Interviewer: The site mixes acidic and basic side chains with exposed hydrophobic ones, so a binder must pair charges while covering greasy surface. The target is a winged helix-turn-helix domain-containing protein from Halobacteriales, and the binder is a nanobody, numbered sequentially along its chain.

Target: MNSEDLQQSDREILRELRKGRCTPAALTDWTNLSNQTIHNRLNVLVAAGHVEKIHKSGLYQLIDDPERLKEGQ

Starting nanobody: QVQLQESGGGLVQAGGSLRLSCAVSGSTSGINDMDWYRQAPGKQRELVASLLRGGFTDYADSVKGRFTITRDNAKNTVYLQMNSLKPEDTAVYYCHAYELLPSRPPGADEYWGQGTQVTVSS

A model of the two together, with the target as the first chain:
């Protein structure tokens, strides 16, 4: 998905994922987002290929930052 | 650039406790996250516990309430406290470090220790 497709909640989640791996519990503490919003947007970001769920218990990692400016190669 | 050395494994009776240690050395400034994995004979290596920045933790369902991951920053050491041990906890336990690269994920580096054997007798 493009940077234009991102909601503000996505930008808050991505901000934290740029600092390291996250759980929904940690994201609830680090953002003002509800648990439901965090889970919904993580699912969208995973489906779009930007975030990977590393462990079924809910450990997430950024793998392709939709806001990062791509190099020309 | 990062070296991990596990210790504290051994033989213990079911219901007992062990504390594993993972000494971290080398260029550790980029290390935010630390994990414990385990691998039983004939099985895939599985994530057991994770310590994230800000002190947040995550555990496999099979160990929740029994295992606790902690860190002593002064000693550059990560611990796994294992209580109420069961024979199914028998495995080689591996310390794992995850280093974010300055450029971008997924270029993060992973570091593994050599492992320490934990054997829980019934």

Designer: Every structure and outcome here is predicted, and none is measured. Initially, the binder's Asp33 and Asp35 form salt bridges with target Arg21, while its Arg53 pairs with target Glu16.

Interviewer: Would L52G strengthen the predicted grip?

Designer: No, it weakens it. Leu52, in CDR2, rests against the target's Arg21, Cys22 and Leu59. Glycine gives no reliable pose, probably because that hydrophobic filling is gone.

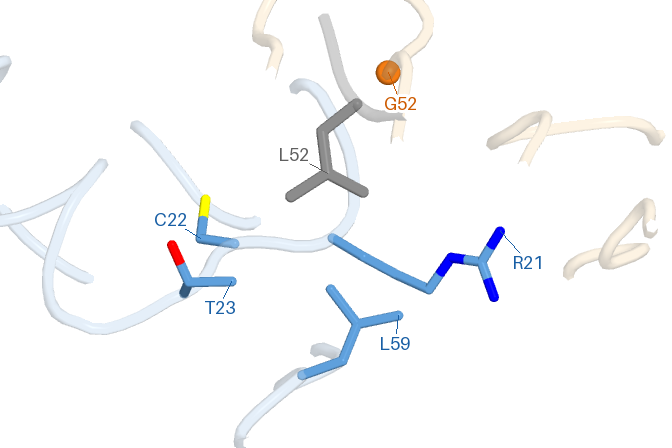
L52G beside target Arg21, Cys22, Thr23 and Leu59, with the old side chain gray, the new one orange and target residues blue. Dashes in these pictures mark polar contacts in a single prediction; the text goes by what most predictions agree on, which may be fewer bonds.

Interviewer: Is G54D/Y98L a stronger predicted binder than the best design so far?

Designer: No, about equivalent. In CDR2, Gly54 only grazes target Trp30, whereas aspartate packs against it and forms a hydrogen bond. In CDR3, Leu98 keeps tyrosine's contact with target Arg21 but loses its hydrogen bond to Gln61. Gain and loss may cancel.

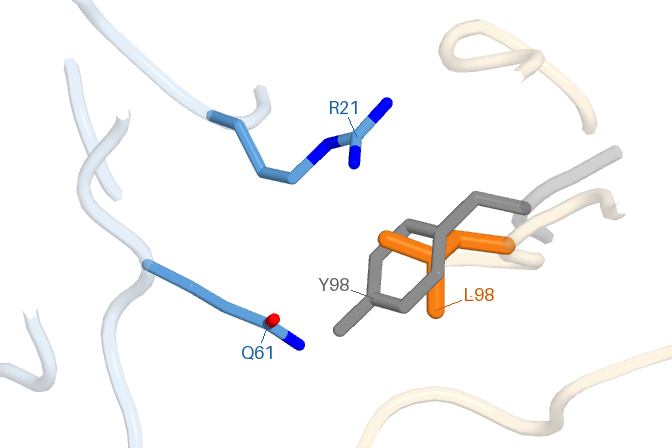
Y98L with target Arg21 and Gln61.

Interviewer: Does R104P bind less or more avidly in the prediction?

Designer: About equally. Arg104, in CDR3, brushes target Arg68, and proline merely skims Arg68, Lys70 and Glu71. The starting design stays.

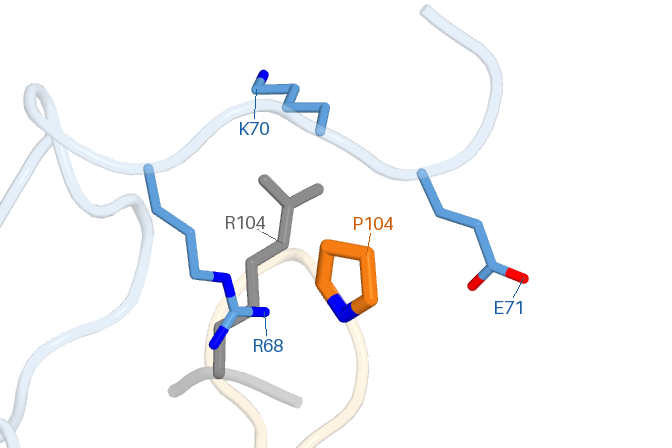
R104P near target Arg68, Lys70 and Glu71, with the old binder laid onto the new pose.

Interviewer: Would L52R/P106R tighten the modelled hold?

Designer: No, it loosens it, leaving no dependable pose. Pro106 in CDR3 has no stable contact to lose, while arginine at 52 would replace leucine's packing with positive charge beside target Arg21. I suspect that edit, though the two aren't separated.

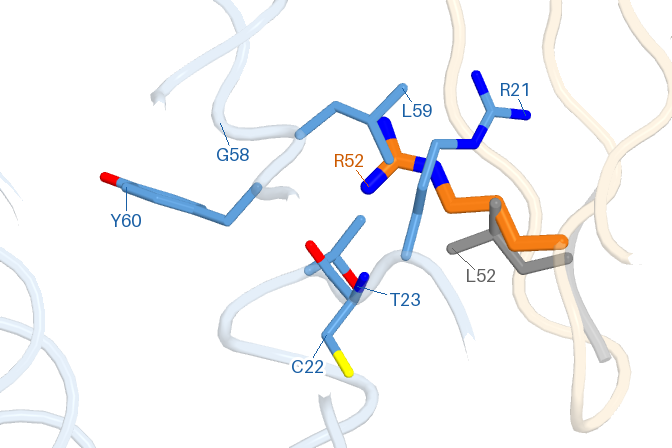
L52R near target Arg21, Cys22, Thr23 and Leu59, with the variant laid onto the earlier design's pose.

Interviewer: Is S50R/Y98L expected to be stronger?

Designer: No, weaker, with no convincing pose. Ser50, in CDR2, lies just within reach of the target's Arg21 and Leu59, where arginine may not fit. Y98L also removes the hydroxyl that bonds to target Gln61.

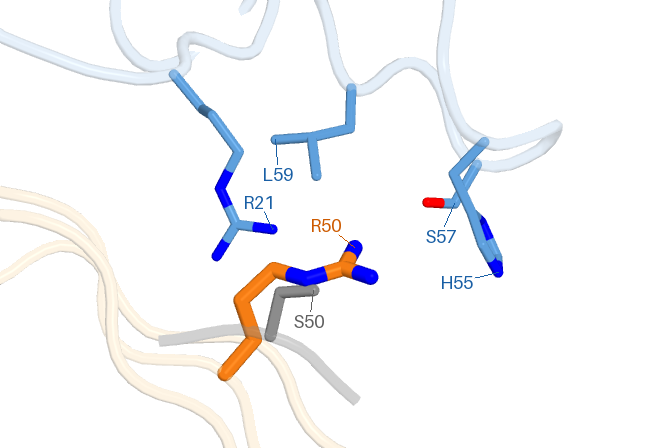
S50R with target Arg21, His55, Ser57 and Leu59.

Interviewer: Should we expect D58F/Y98W to bind less or more avidly?

Designer: More avidly, and it becomes the best design so far. Asp58, in CDR2, only hydrogen-bonds to target Ser57, whereas phenylalanine lies across Thr23, His55, Ser57, Gly58 and Leu59. Trp98 packs against target Gln61, replacing tyrosine's hydrogen bond and Arg21 contact, and framework Asp61 now bonds to target Ser57. Broader burial plausibly helps, but the edits share the credit.

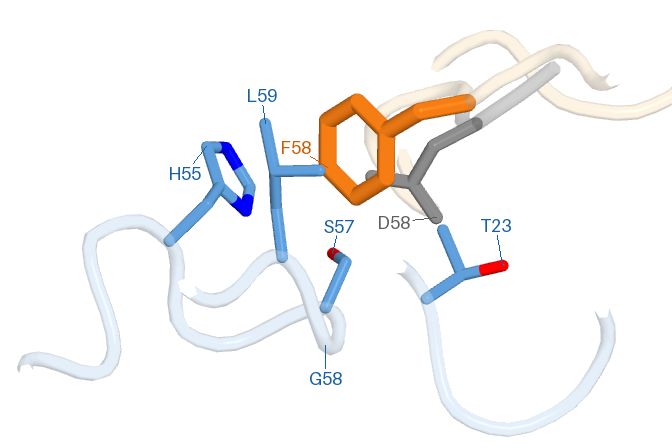
D58F with target Thr23, His55, Ser57, Gly58 and Leu59.

Interviewer: Would R53H/F56V, both in CDR2, improve the computed grip?

Designer: No, it weakens it. Histidine still touches the target's Lys19 and Trp30, but lacks arginine's salt bridge to Glu16 and bonds to the Glu16 and Lys19 backbone. Valine keeps phenylalanine's contacts with target Ala26 and Trp30 but misses Asp29. The binder's Phe58 also loses some packing, and new CDR1 hydrogen bonds apparently don't compensate.

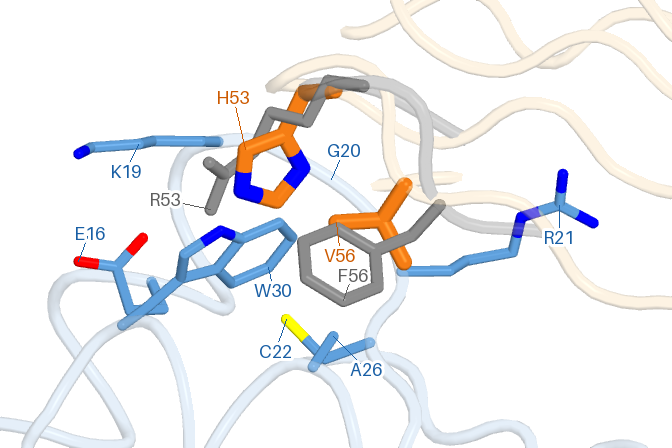
R53H/F56V with target residues including Glu16, Lys19, Ala26 and Trp30.

Interviewer: Is P102A predicted to be stronger?

Designer: No, equivalent. Neither proline nor alanine at this CDR3 position makes lasting contact with the target, so the edit is left behind.

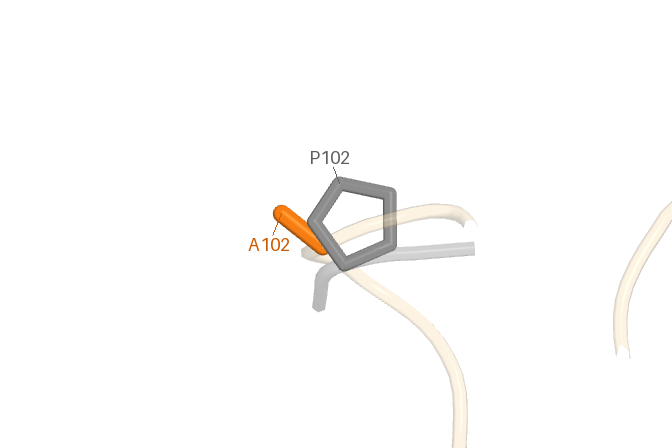
P102A, with no target residue close enough to draw.

Interviewer: Is N32K/D35W, in CDR1, modelled as less or more avid?

Designer: Less avid, and no trustworthy pose emerges. Asn32 has no steady partner, but tryptophan at 35 replaces a salt bridge to target Arg21 with neutral bulk. That seems the likelier cause, although the added lysine could contribute.

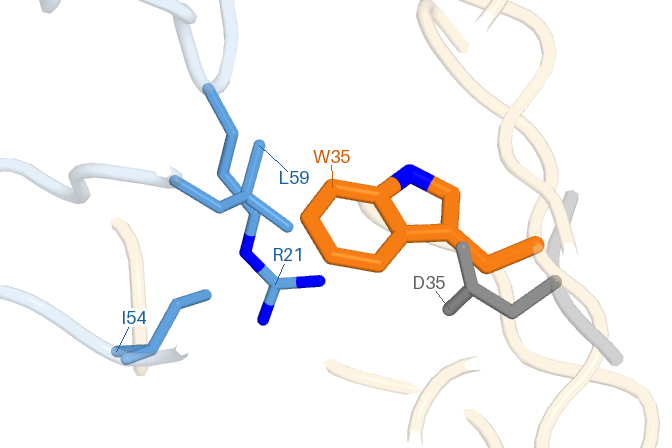
D35W with target Arg21, Ile54 and Leu59.

Interviewer: Would S50R alone strengthen predicted binding?

Designer: No, it weakens it greatly, again without a credible pose. Arginine here is therefore harmful by itself, presumably by bringing bulk and like charge toward target Arg21, which serine only grazes.

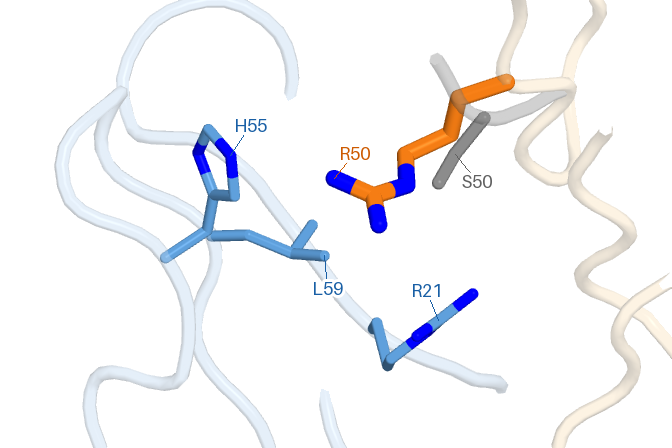
S50R with target Arg21, His55 and Leu59.

Interviewer: Is F56L a stronger binder in the model?

Designer: No, weaker. Like valine, leucine reaches the target's Ala26 and Trp30 but not Asp29, and binder Asp61 loses its backbone hydrogen bond to target Ser57. A flat ring seems to cover this helix better than a branched chain.

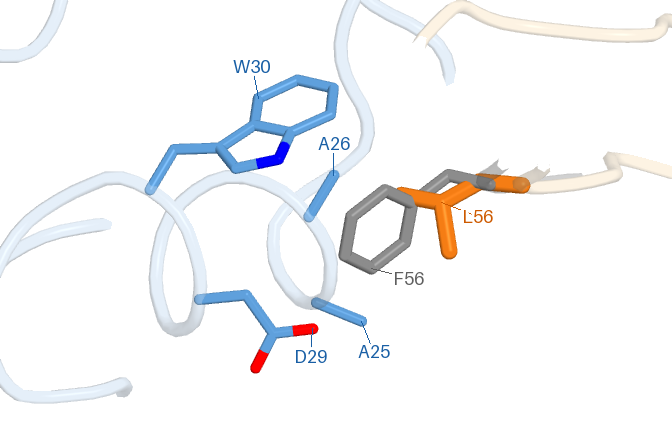
F56L with target Ala25, Ala26, Asp29 and Trp30.

Interviewer: And F56Y/E99R, less or more avid by prediction?

Designer: More avid, so both edits are carried forward. Tyrosine preserves the ring's packing and adds a hydrogen bond to target Asp29. Position 99, in CDR3, has no steady contact before or after. The hydroxyl is the visible explanation, but the charge reversal may matter too.

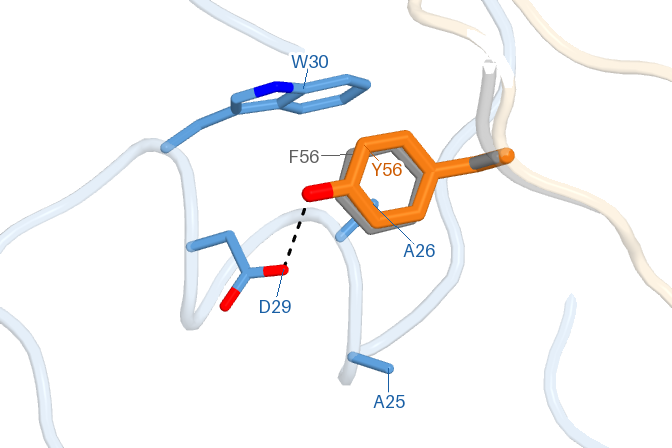
F56Y with target Ala25, Ala26, Asp29 and Trp30.

Interviewer: Would L101R firm up the expected grip?

Designer: No, it weakens it. Neither side chain at this CDR3 position touches the target consistently, so the contacts don't explain the result.

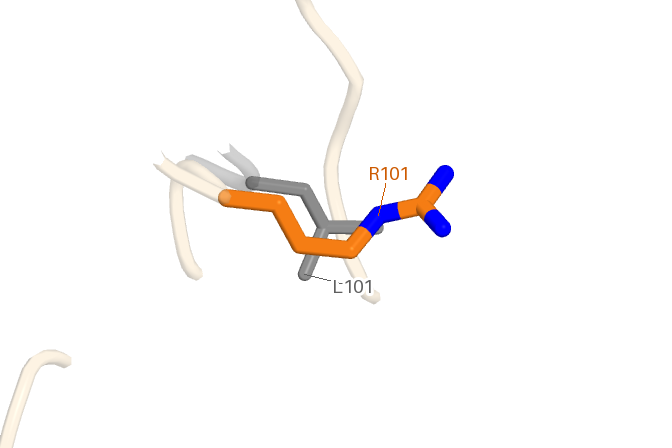
L101R, with no target residue near enough to show.

Interviewer: Is R53W/Y56K computed to be stronger?

Designer: No, far weaker, with no settled pose. Tryptophan cannot replace arginine's salt bridge to target Glu16. Lysine might pair with target Asp29, but it gives up the ring lying against Ala26 and Trp30. Either loss could be responsible.

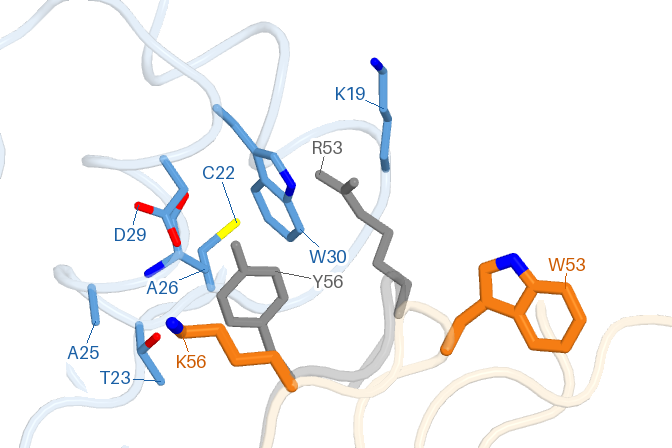
R53W/Y56K near target Lys19, Ala26, Asp29 and Trp30, with the variant laid onto the earlier design's pose.

Interviewer: Is S50T predicted to bind less or more avidly?

Designer: Less avidly. Threonine skims the target's Arg21 and Leu59 as serine does, but its neighbors shift. The binder's Asp33 and Arg53 gain bonds to the Arg21 backbone, while contacts with target Lys19, Gly58 and Ser57 are trimmed. Even an extra methyl may be too much here.

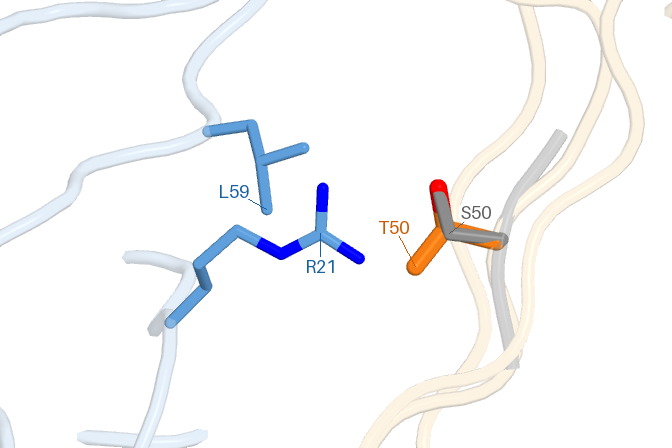
S50T with target Arg21 and Leu59.

Interviewer: Would R104E strengthen the modelled hold?

Designer: Yes, and it becomes the best design so far. The contacts don't say why. Arg104 by now hydrogen-bonds to the backbone of target Arg68, whereas glutamate loses that bond and sits near the like-charged Asp64. Binder Arg53 also loses its bond to the target's Lys19 backbone.

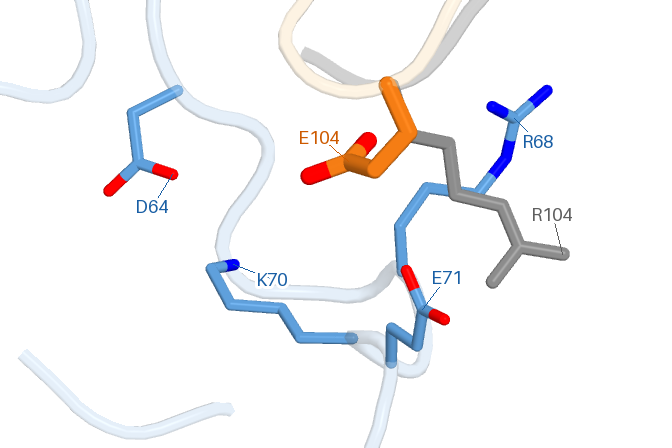
R104E with target Asp64, Arg68, Lys70 and Glu71.

Interviewer: Which design is best overall?

Designer: The one carrying F56Y/D58F/Y98W/E99R/R104E. It has a confidently modelled interface and is predicted to bind far better than the start.

Final nanobody: QVQLQESGGGLVQAGGSLRLSCAVSGSTSGINDMDWYRQAPGKQRELVASLLRGGYTFYADSVKGRFTITRDNAKNTVYLQMNSLKPEDTAVYYCHAWRLLPSEPPGADEYWGQGTQVTVSS

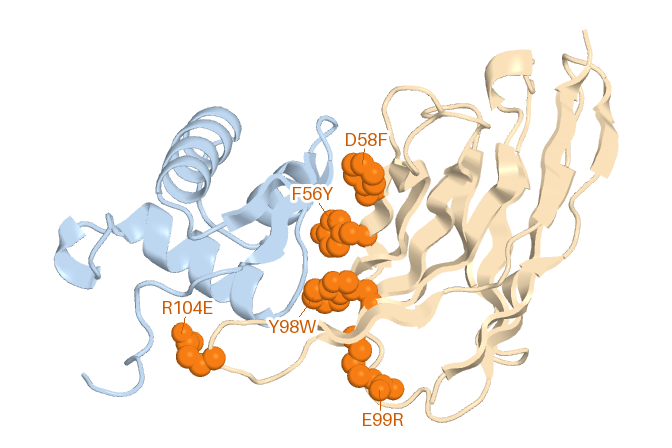
The final complex, with the target pale blue, the binder pale orange and side chains that differ from the start as orange spheres.

Interviewer: What does this target want from a binder?

Designer: The predictions favor acidic side chains at binder positions 33 and 35 around target Arg21, and arginine at 53 facing Glu16. Nearby, they favor leucine at 52 against target Leu59 and a small serine at 50.

Aromatic rings cover much of the rest: tyrosine at 56 on the target's Ala26, Asp29 and Trp30, phenylalanine at 58 over the stretch from His55 to Leu59, and tryptophan at 98 against Gly20, Arg21 and Gln61. These arrived in paired edits, so their individual worth is uncertain. Glutamate at 104 is favored without a clear contact to explain it.

The predictions argue against bulk or positive charge near target Arg21, removing the side chain at binder position 52, losing the ring at 56, and arginine at 101.